The target is the probable chemoreceptor glutamine deamidase CheD from Verrucomicrobiota: MAAPHPTGLFDQKVVVGIADMAVSNNQAVTLATYSLGSCIGVTIYDPVAKVGGLLHVMLPESSIDPDKAQRQPAMFMDTGIPAMFRAAYELKAEKYRVQICVVGGAQVMDSSGFFSIGKRNYQTLCAIMEKHDLKITAEQVGGMVSRSVYLNLATGEVRLKVSGQSEEVVLCRN

The starting design is a 68-residue minibinder: SIEFLKAMAKGGGSSDYELLAQIYMQDKDLFRALMKDFLKEMEKKGPKAAKKFEKFAEEFMKVLKELQ

The site on CheD spans several loops and short stretches of helix. The binder's second helix lies along the target's S38, C39, M58 and I117. Its third helix runs past the target's L59, I64 and M75, near the charged D65, K68 and R120. The binder's second, third and fourth helices together surround a target loop carrying F114 and F115.

Every structure here, and every gain, loss or tie, is a computational estimate rather than a measurement. All mutations are in the binder, and each mutant is built on and compared with the current lead, initially the starting design.

Q: What does S15P/F38T/M42Q do?

A: It is predicted to be advantageous and becomes the current lead. At the start of helix 2, serine only grazed the target's S38, whereas proline rests against G37, S38 and A106. In helix 3, T38 trades the target's I117 for F114 while keeping F115, and Q42 adds a hydrogen bond to the F114 backbone. Proline suits a helix's first turn and glutamine suits exposed backbone, but the credit cannot be divided.

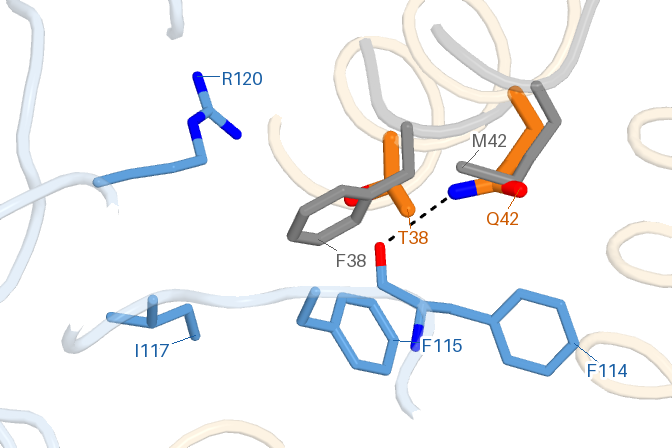
F38T and M42Q near the target's F114, F115, I117 and R120, with old side chains gray, new ones orange and target residues blue. These views use one predicted model apiece and draw its polar contacts as dashes; only those that persist from model to model count as bonds in the text.

Q: How does S14G/F53Q/F56V fare?

A: It scores below the current lead. Both helix 4 phenylalanines touched the target's F114 and F115, and their replacements reach only F114. The binder's G14, in a loop, adds little. Losing aromatic cover around the target's F115 is a plausible cost.

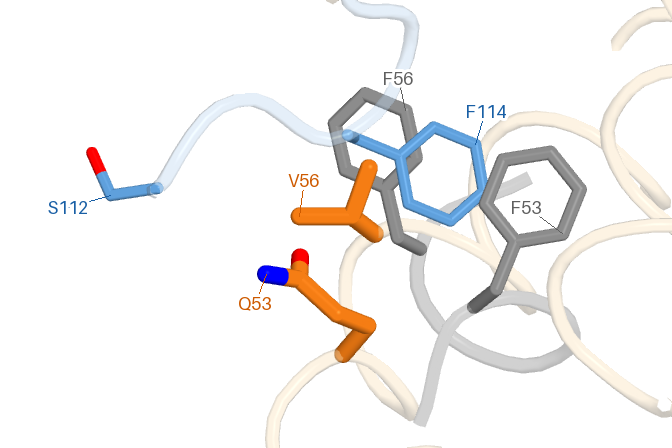
F53Q and F56V near the target's S112 and F114, with the old binder laid onto the new pose.

Q: What about G13W/I23Y/L30H?

A: This is predicted to be severely damaging, and no reliable binding arrangement emerges. In the current lead, I23 meets the target's M58 and L59, while L30 meets L59, D65 and M75. Larger, more polar rings may fit these largely greasy spots poorly, and tryptophan removes a flexible loop glycine.

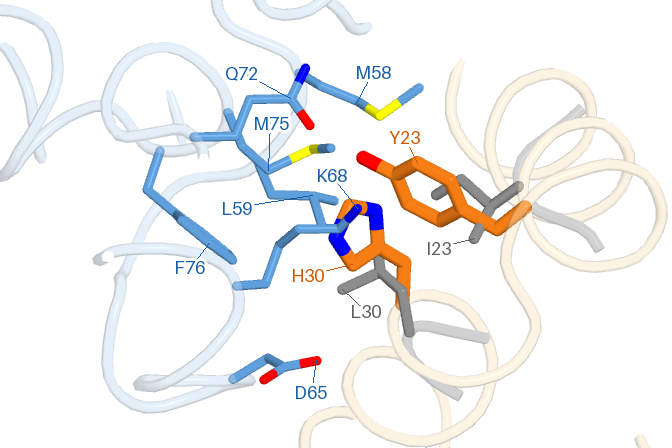
L30H and I23Y laid onto the earlier pose, near the target's M58, L59, D65 and M75.

Q: Where does D29Y/L34M/T38W land?

A: Far below the current lead. All three mutations lie in helix 3. Y29 finds no lasting partner, and M34 keeps the target's L59 but loses I64. W38 reaches the target's F115, I117 and R120 but leaves F114, whose hydrogen bond with the binder's Q42 disappears. The bulky tryptophan may disturb the fit around that loop.

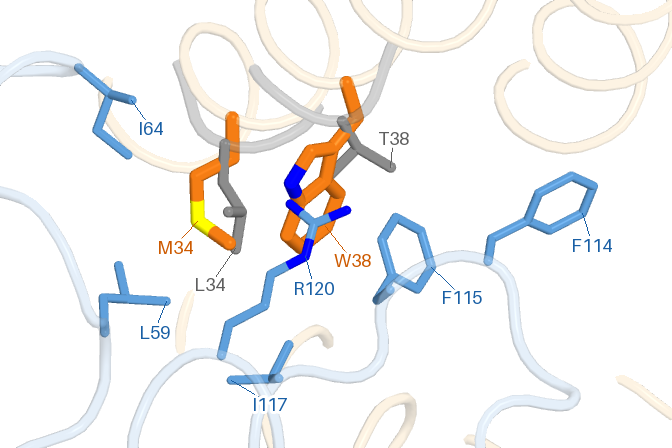
T38W and L34M among the target's L59, I64, F114, F115, I117 and R120.

Q: What happens with L30M/F56V?

A: The pair is predicted to be strongly damaging. M30 picks up the target's K68 and F76 but gives up L59, as does the binder's I23. V56 again misses the target's F115. An earlier mutant containing F56V fell less far, hinting that methionine is a poor substitute for the branched leucine.

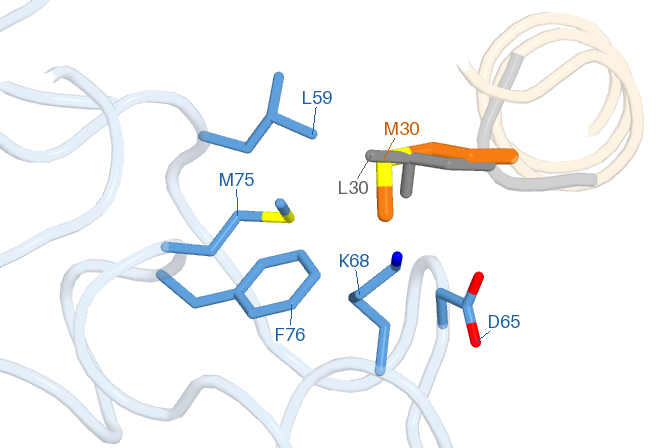
L30M beside the target's L59, D65, K68, M75 and F76.

Q: And L30K/F53Y?

A: It scores far below the current lead, with no trustworthy pose. Lysine could in principle pair with the target's D65, but it also brings a charge toward L59, M75 and the like-charged K68. Y53 adds a hydroxyl to a ring that sat against the target's F114 and F115. Either could be responsible.

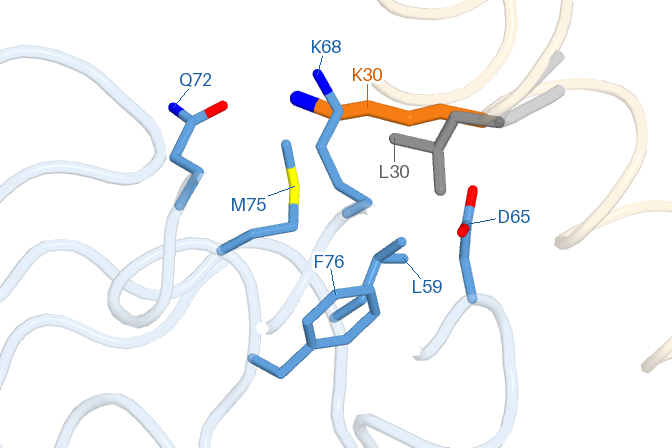
L30K laid onto the earlier pose, near the target's L59, D65, K68 and M75.

Q: What is the effect of L19F/A33P?

A: The prediction is heavy damage, and the binder shifts position. L19 nestled against the target's C39, M58 and I117; F19 meets L59, F115 and I117 instead. The binder's D16 loses its hydrogen bonds to the target's S38. The ring may be too large here, although P33, still touching the target's I64, could also distort helix 3.

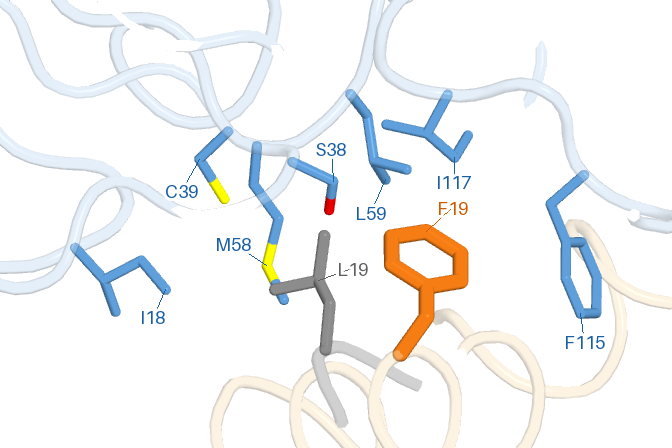
L19F near the target's S38, C39, M58, L59, F115 and I117.

Q: How does L34M/Q42I/F56R compare?

A: It falls far below the current lead. M34 again leaves the target's I64, this time touching I117. The isoleucine side chain at 42 cannot hydrogen-bond to the target's F114 and hardly reaches it. R56 loses the target's F115 and puts a charge beside F114. The losses on that aromatic loop probably add up.

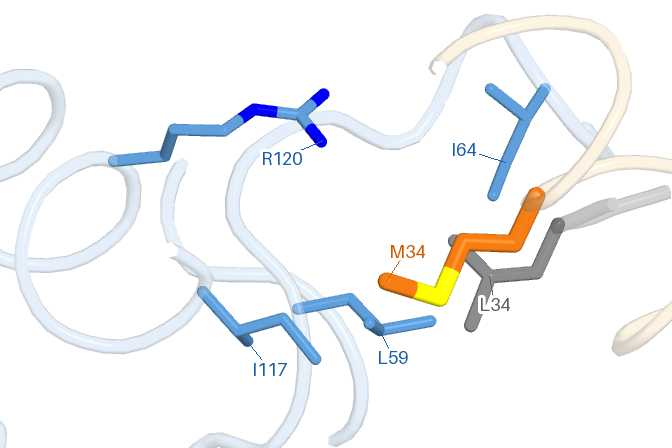
L34M near the target's L59, I64, I117 and R120.

Q: What comes of D27Y/F56L?

A: It is predicted to be damaging. In the loop after helix 2, D27 formed a salt bridge with the target's K68, which tyrosine exchanges for packing against M58, K68 and M75. L56 misses the target's F115, and the binder's Q42 loses its hydrogen bond. The new packing apparently does not cover these losses.

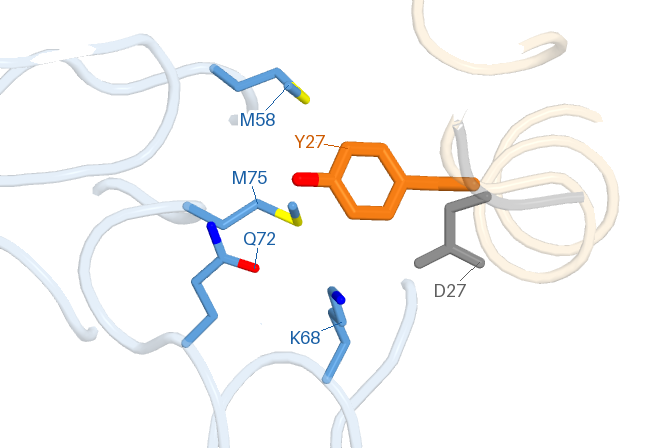
D27Y beside the target's M58, K68, Q72 and M75.

Q: What about Y17A/D29E/L30E?

A: This scores far below the current lead and has no dependable placement. Alanine removes a helix 2 ring that touched the target's F115. E30 replaces a hydrophobic side chain with an acid near the target's D65, and E29 lengthens another acid nearby. Repulsion and lost packing are both reasonable suspects.

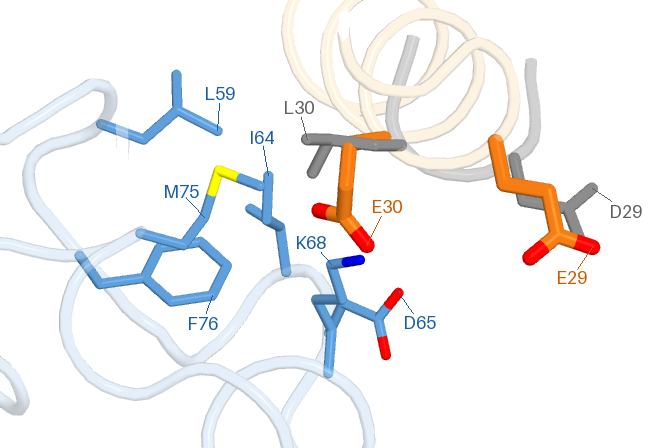
L30E and D29E near the target's L59, I64, D65, K68 and M75.

Q: What does D16R/K52E do?

A: It is predicted to be very damaging, and the pose moves. D16 hydrogen-bonded to the target's S38 and the S116 backbone while touching F115 and I117. Arginine abandons all of this for a hydrogen bond to the target's S111. Since E52 still touches the target's F114 as lysine did, losing the short, hydrogen-bond-accepting aspartate is the likelier cause.

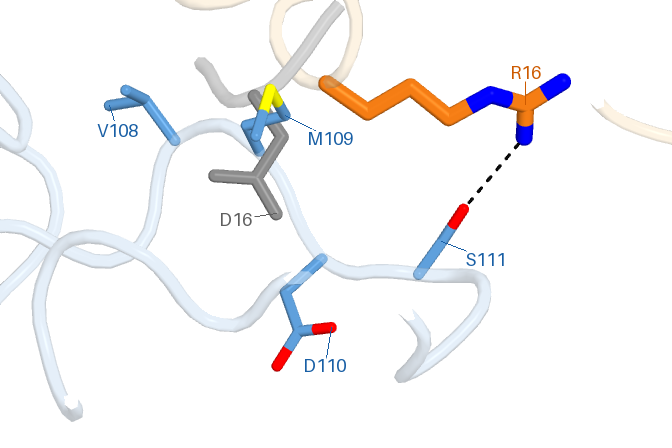
D16R near the target's V108, M109, D110 and S111, with the old binder laid onto the new pose.

Q: How does P15F/D37K fare?

A: It is predicted to be tolerated, scoring about level, so the current lead stays. F15 leaves the target's S38 but spreads onto Q107, M144 and V145. K37 turns a salt bridge with the target's R120 into a meeting of like charges, while the binder's E41 takes over the pairing. Gains and losses may cancel.

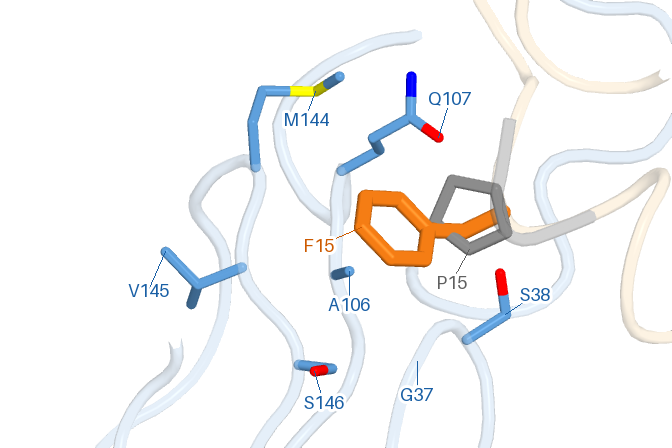
P15F near the target's G37, S38, A106, Q107, M144 and V145.

Q: And P15L/F56T?

A: This pair scores below the current lead. L15 leaves the target's G37, S38 and A106 for Q107, which it touches and hydrogen-bonds through its backbone. The binder's D16 loses its backbone bond to the target's S38, and the small, polar T56 misses F115. Both changes could loosen the fit.

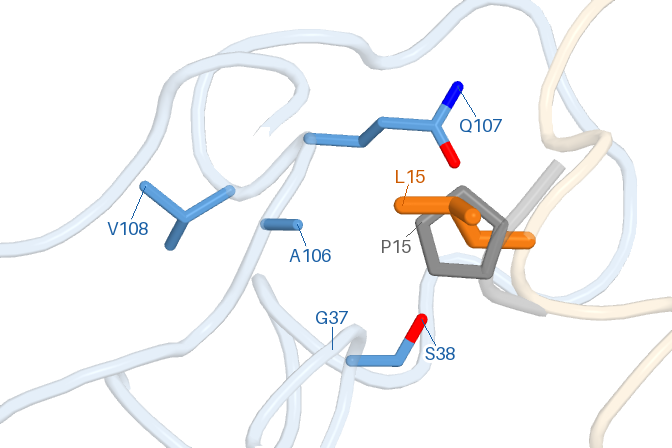
P15L near the target's G37, S38, A106 and Q107.

Q: What happens with S14D/Q22F?

A: It scores above the current lead and takes its place. In helix 2, Q22 only brushed the target's I18, whereas phenylalanine lies against I18 and M58, a natural hydrophobic match. D14 makes only faint contact, though an aspartate just before a helix can stabilize it. The binder's D16 gains a hydrogen bond to the target's I117 backbone, while I23 loses the target's L59. The new ring is the most visible explanation, but it is not tested alone.

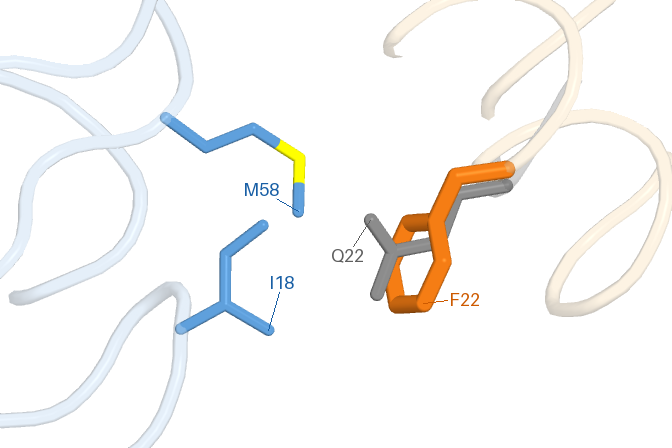
Q22F beside the target's I18 and M58.

Q: Where does L30F/Q42H land?

A: Below the current lead. F30 keeps leucine's partners and adds the target's I64, K68 and F76. H42 preserves the hydrogen bond to the target's F114, although the binder's T38 loses touch with that residue. The contacts do not readily explain the drop.

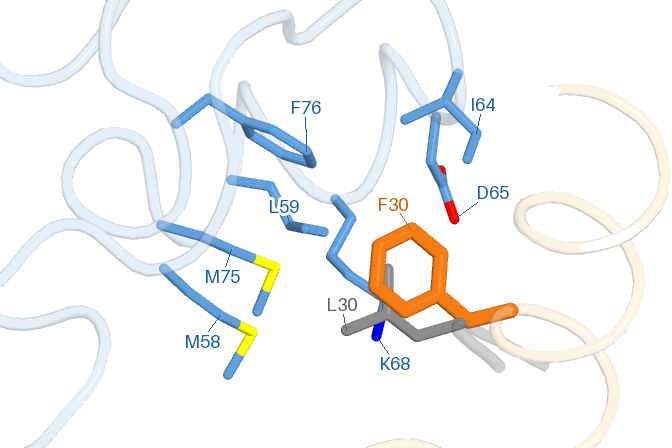
L30F among the target's L59, I64, D65, K68, M75 and F76.

Q: What is the effect of L30Q/F56Y?

A: It is predicted to be severely damaging, with no convincing pose. Glutamine brings a polar amide toward the target's L59 and M75, and tyrosine adds a hydroxyl near F114 and F115. Every mutant so far with a polar or charged residue at binder position 30 has lacked a reliable pose, suggesting a need for hydrophobic character.

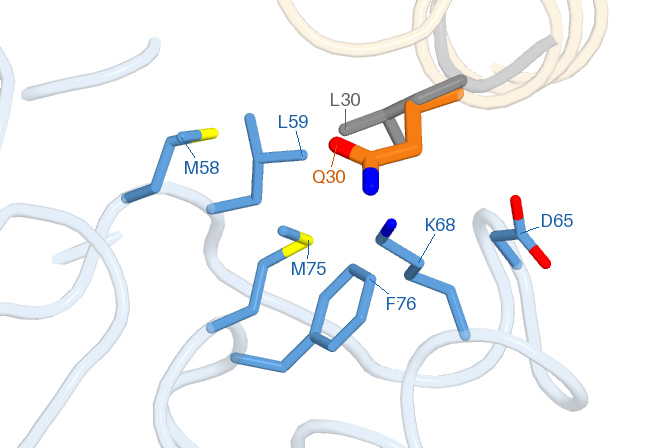
L30Q laid onto the earlier pose, near the target's L59, D65, K68 and M75.

Q: How does F56L/F60N compare?

A: It scores below the current lead. L56 again touches the target's F114 but not F115, and N60 gives up phenylalanine's light contact with F115. Helix 4 seems to cover this loop less well without its rings, and asparagine may also weaken the helix.

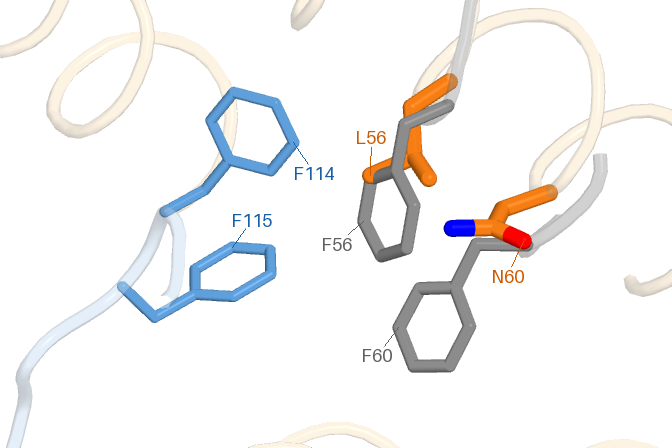
F56L and F60N near the target's F114 and F115.

Q: What about D14L/F56M?

A: It is predicted to be damaging. L14, like aspartate, only skims the target's Q107 and M144. M56 reaches both the target's F114 and F115, though the binder's T38 loses F114. Reach alone may therefore be no substitute for a flat, rigid ring, or the loss of the aspartate may matter.

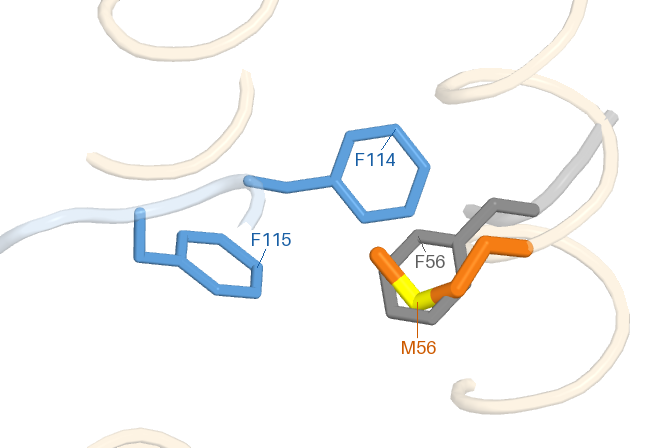
F56M beside the target's F114 and F115.

The best design overall carries S15P/F38T/M42Q and S14D/Q22F. It scores above the starting design, and its interface is predicted with confidence: SIEFLKAMAKGGGDPDYELLAFIYMQDKDLFRALMKDTLKEQEKKGPKAAKKFEKFAEEFMKVLKELQ

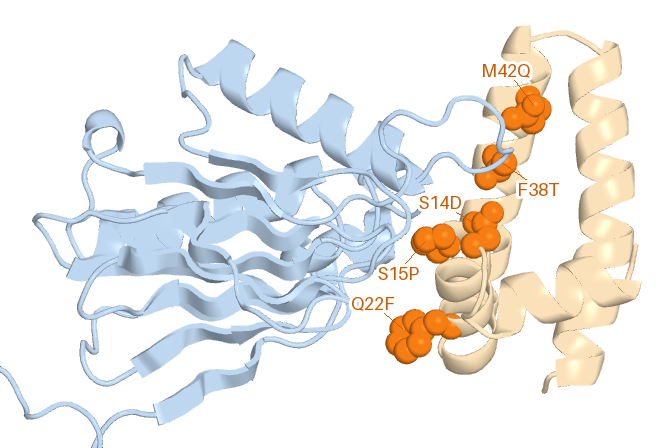
The final complex, with the target pale blue, the binder pale orange and side chains that differ from the start as orange spheres.

What does CheD want from a binder? Because the mutations came in groups, any single preference is an inference. The predictions favor enclosing the target's F114 and F115 with aromatic side chains at binder positions 17, 53 and 56. Every mutant that replaces F56 scores lower. The best design also has a compact T38 there, with Q42 hydrogen-bonding to the target loop's backbone.

Along the binder's helix 2, they favor D16 for hydrogen bonds to the target's S38, S116 and I117, with proline just before it, although phenylalanine is tolerated at 15 in one combination. The binder's L19, F22 and I23 give hydrophobic cover to the target's M58 and its surroundings.

In helix 3, they favor leucines at 30 and 34 against the target's L59, I64 and M75. Acids at the edges complement the target's K68 and R120, though the binder's D37 appears replaceable when E41 can step in.

The predictions argue against polar or charged residues at binder position 30, arginine at 16, and probably proline within helix 3. Extra bulk is no sure gain either: a ring at 22, where the target's hydrophobic surface was little used, accompanies an improvement, while new rings at the already engaged positions 19, 23 and 30 accompany declines.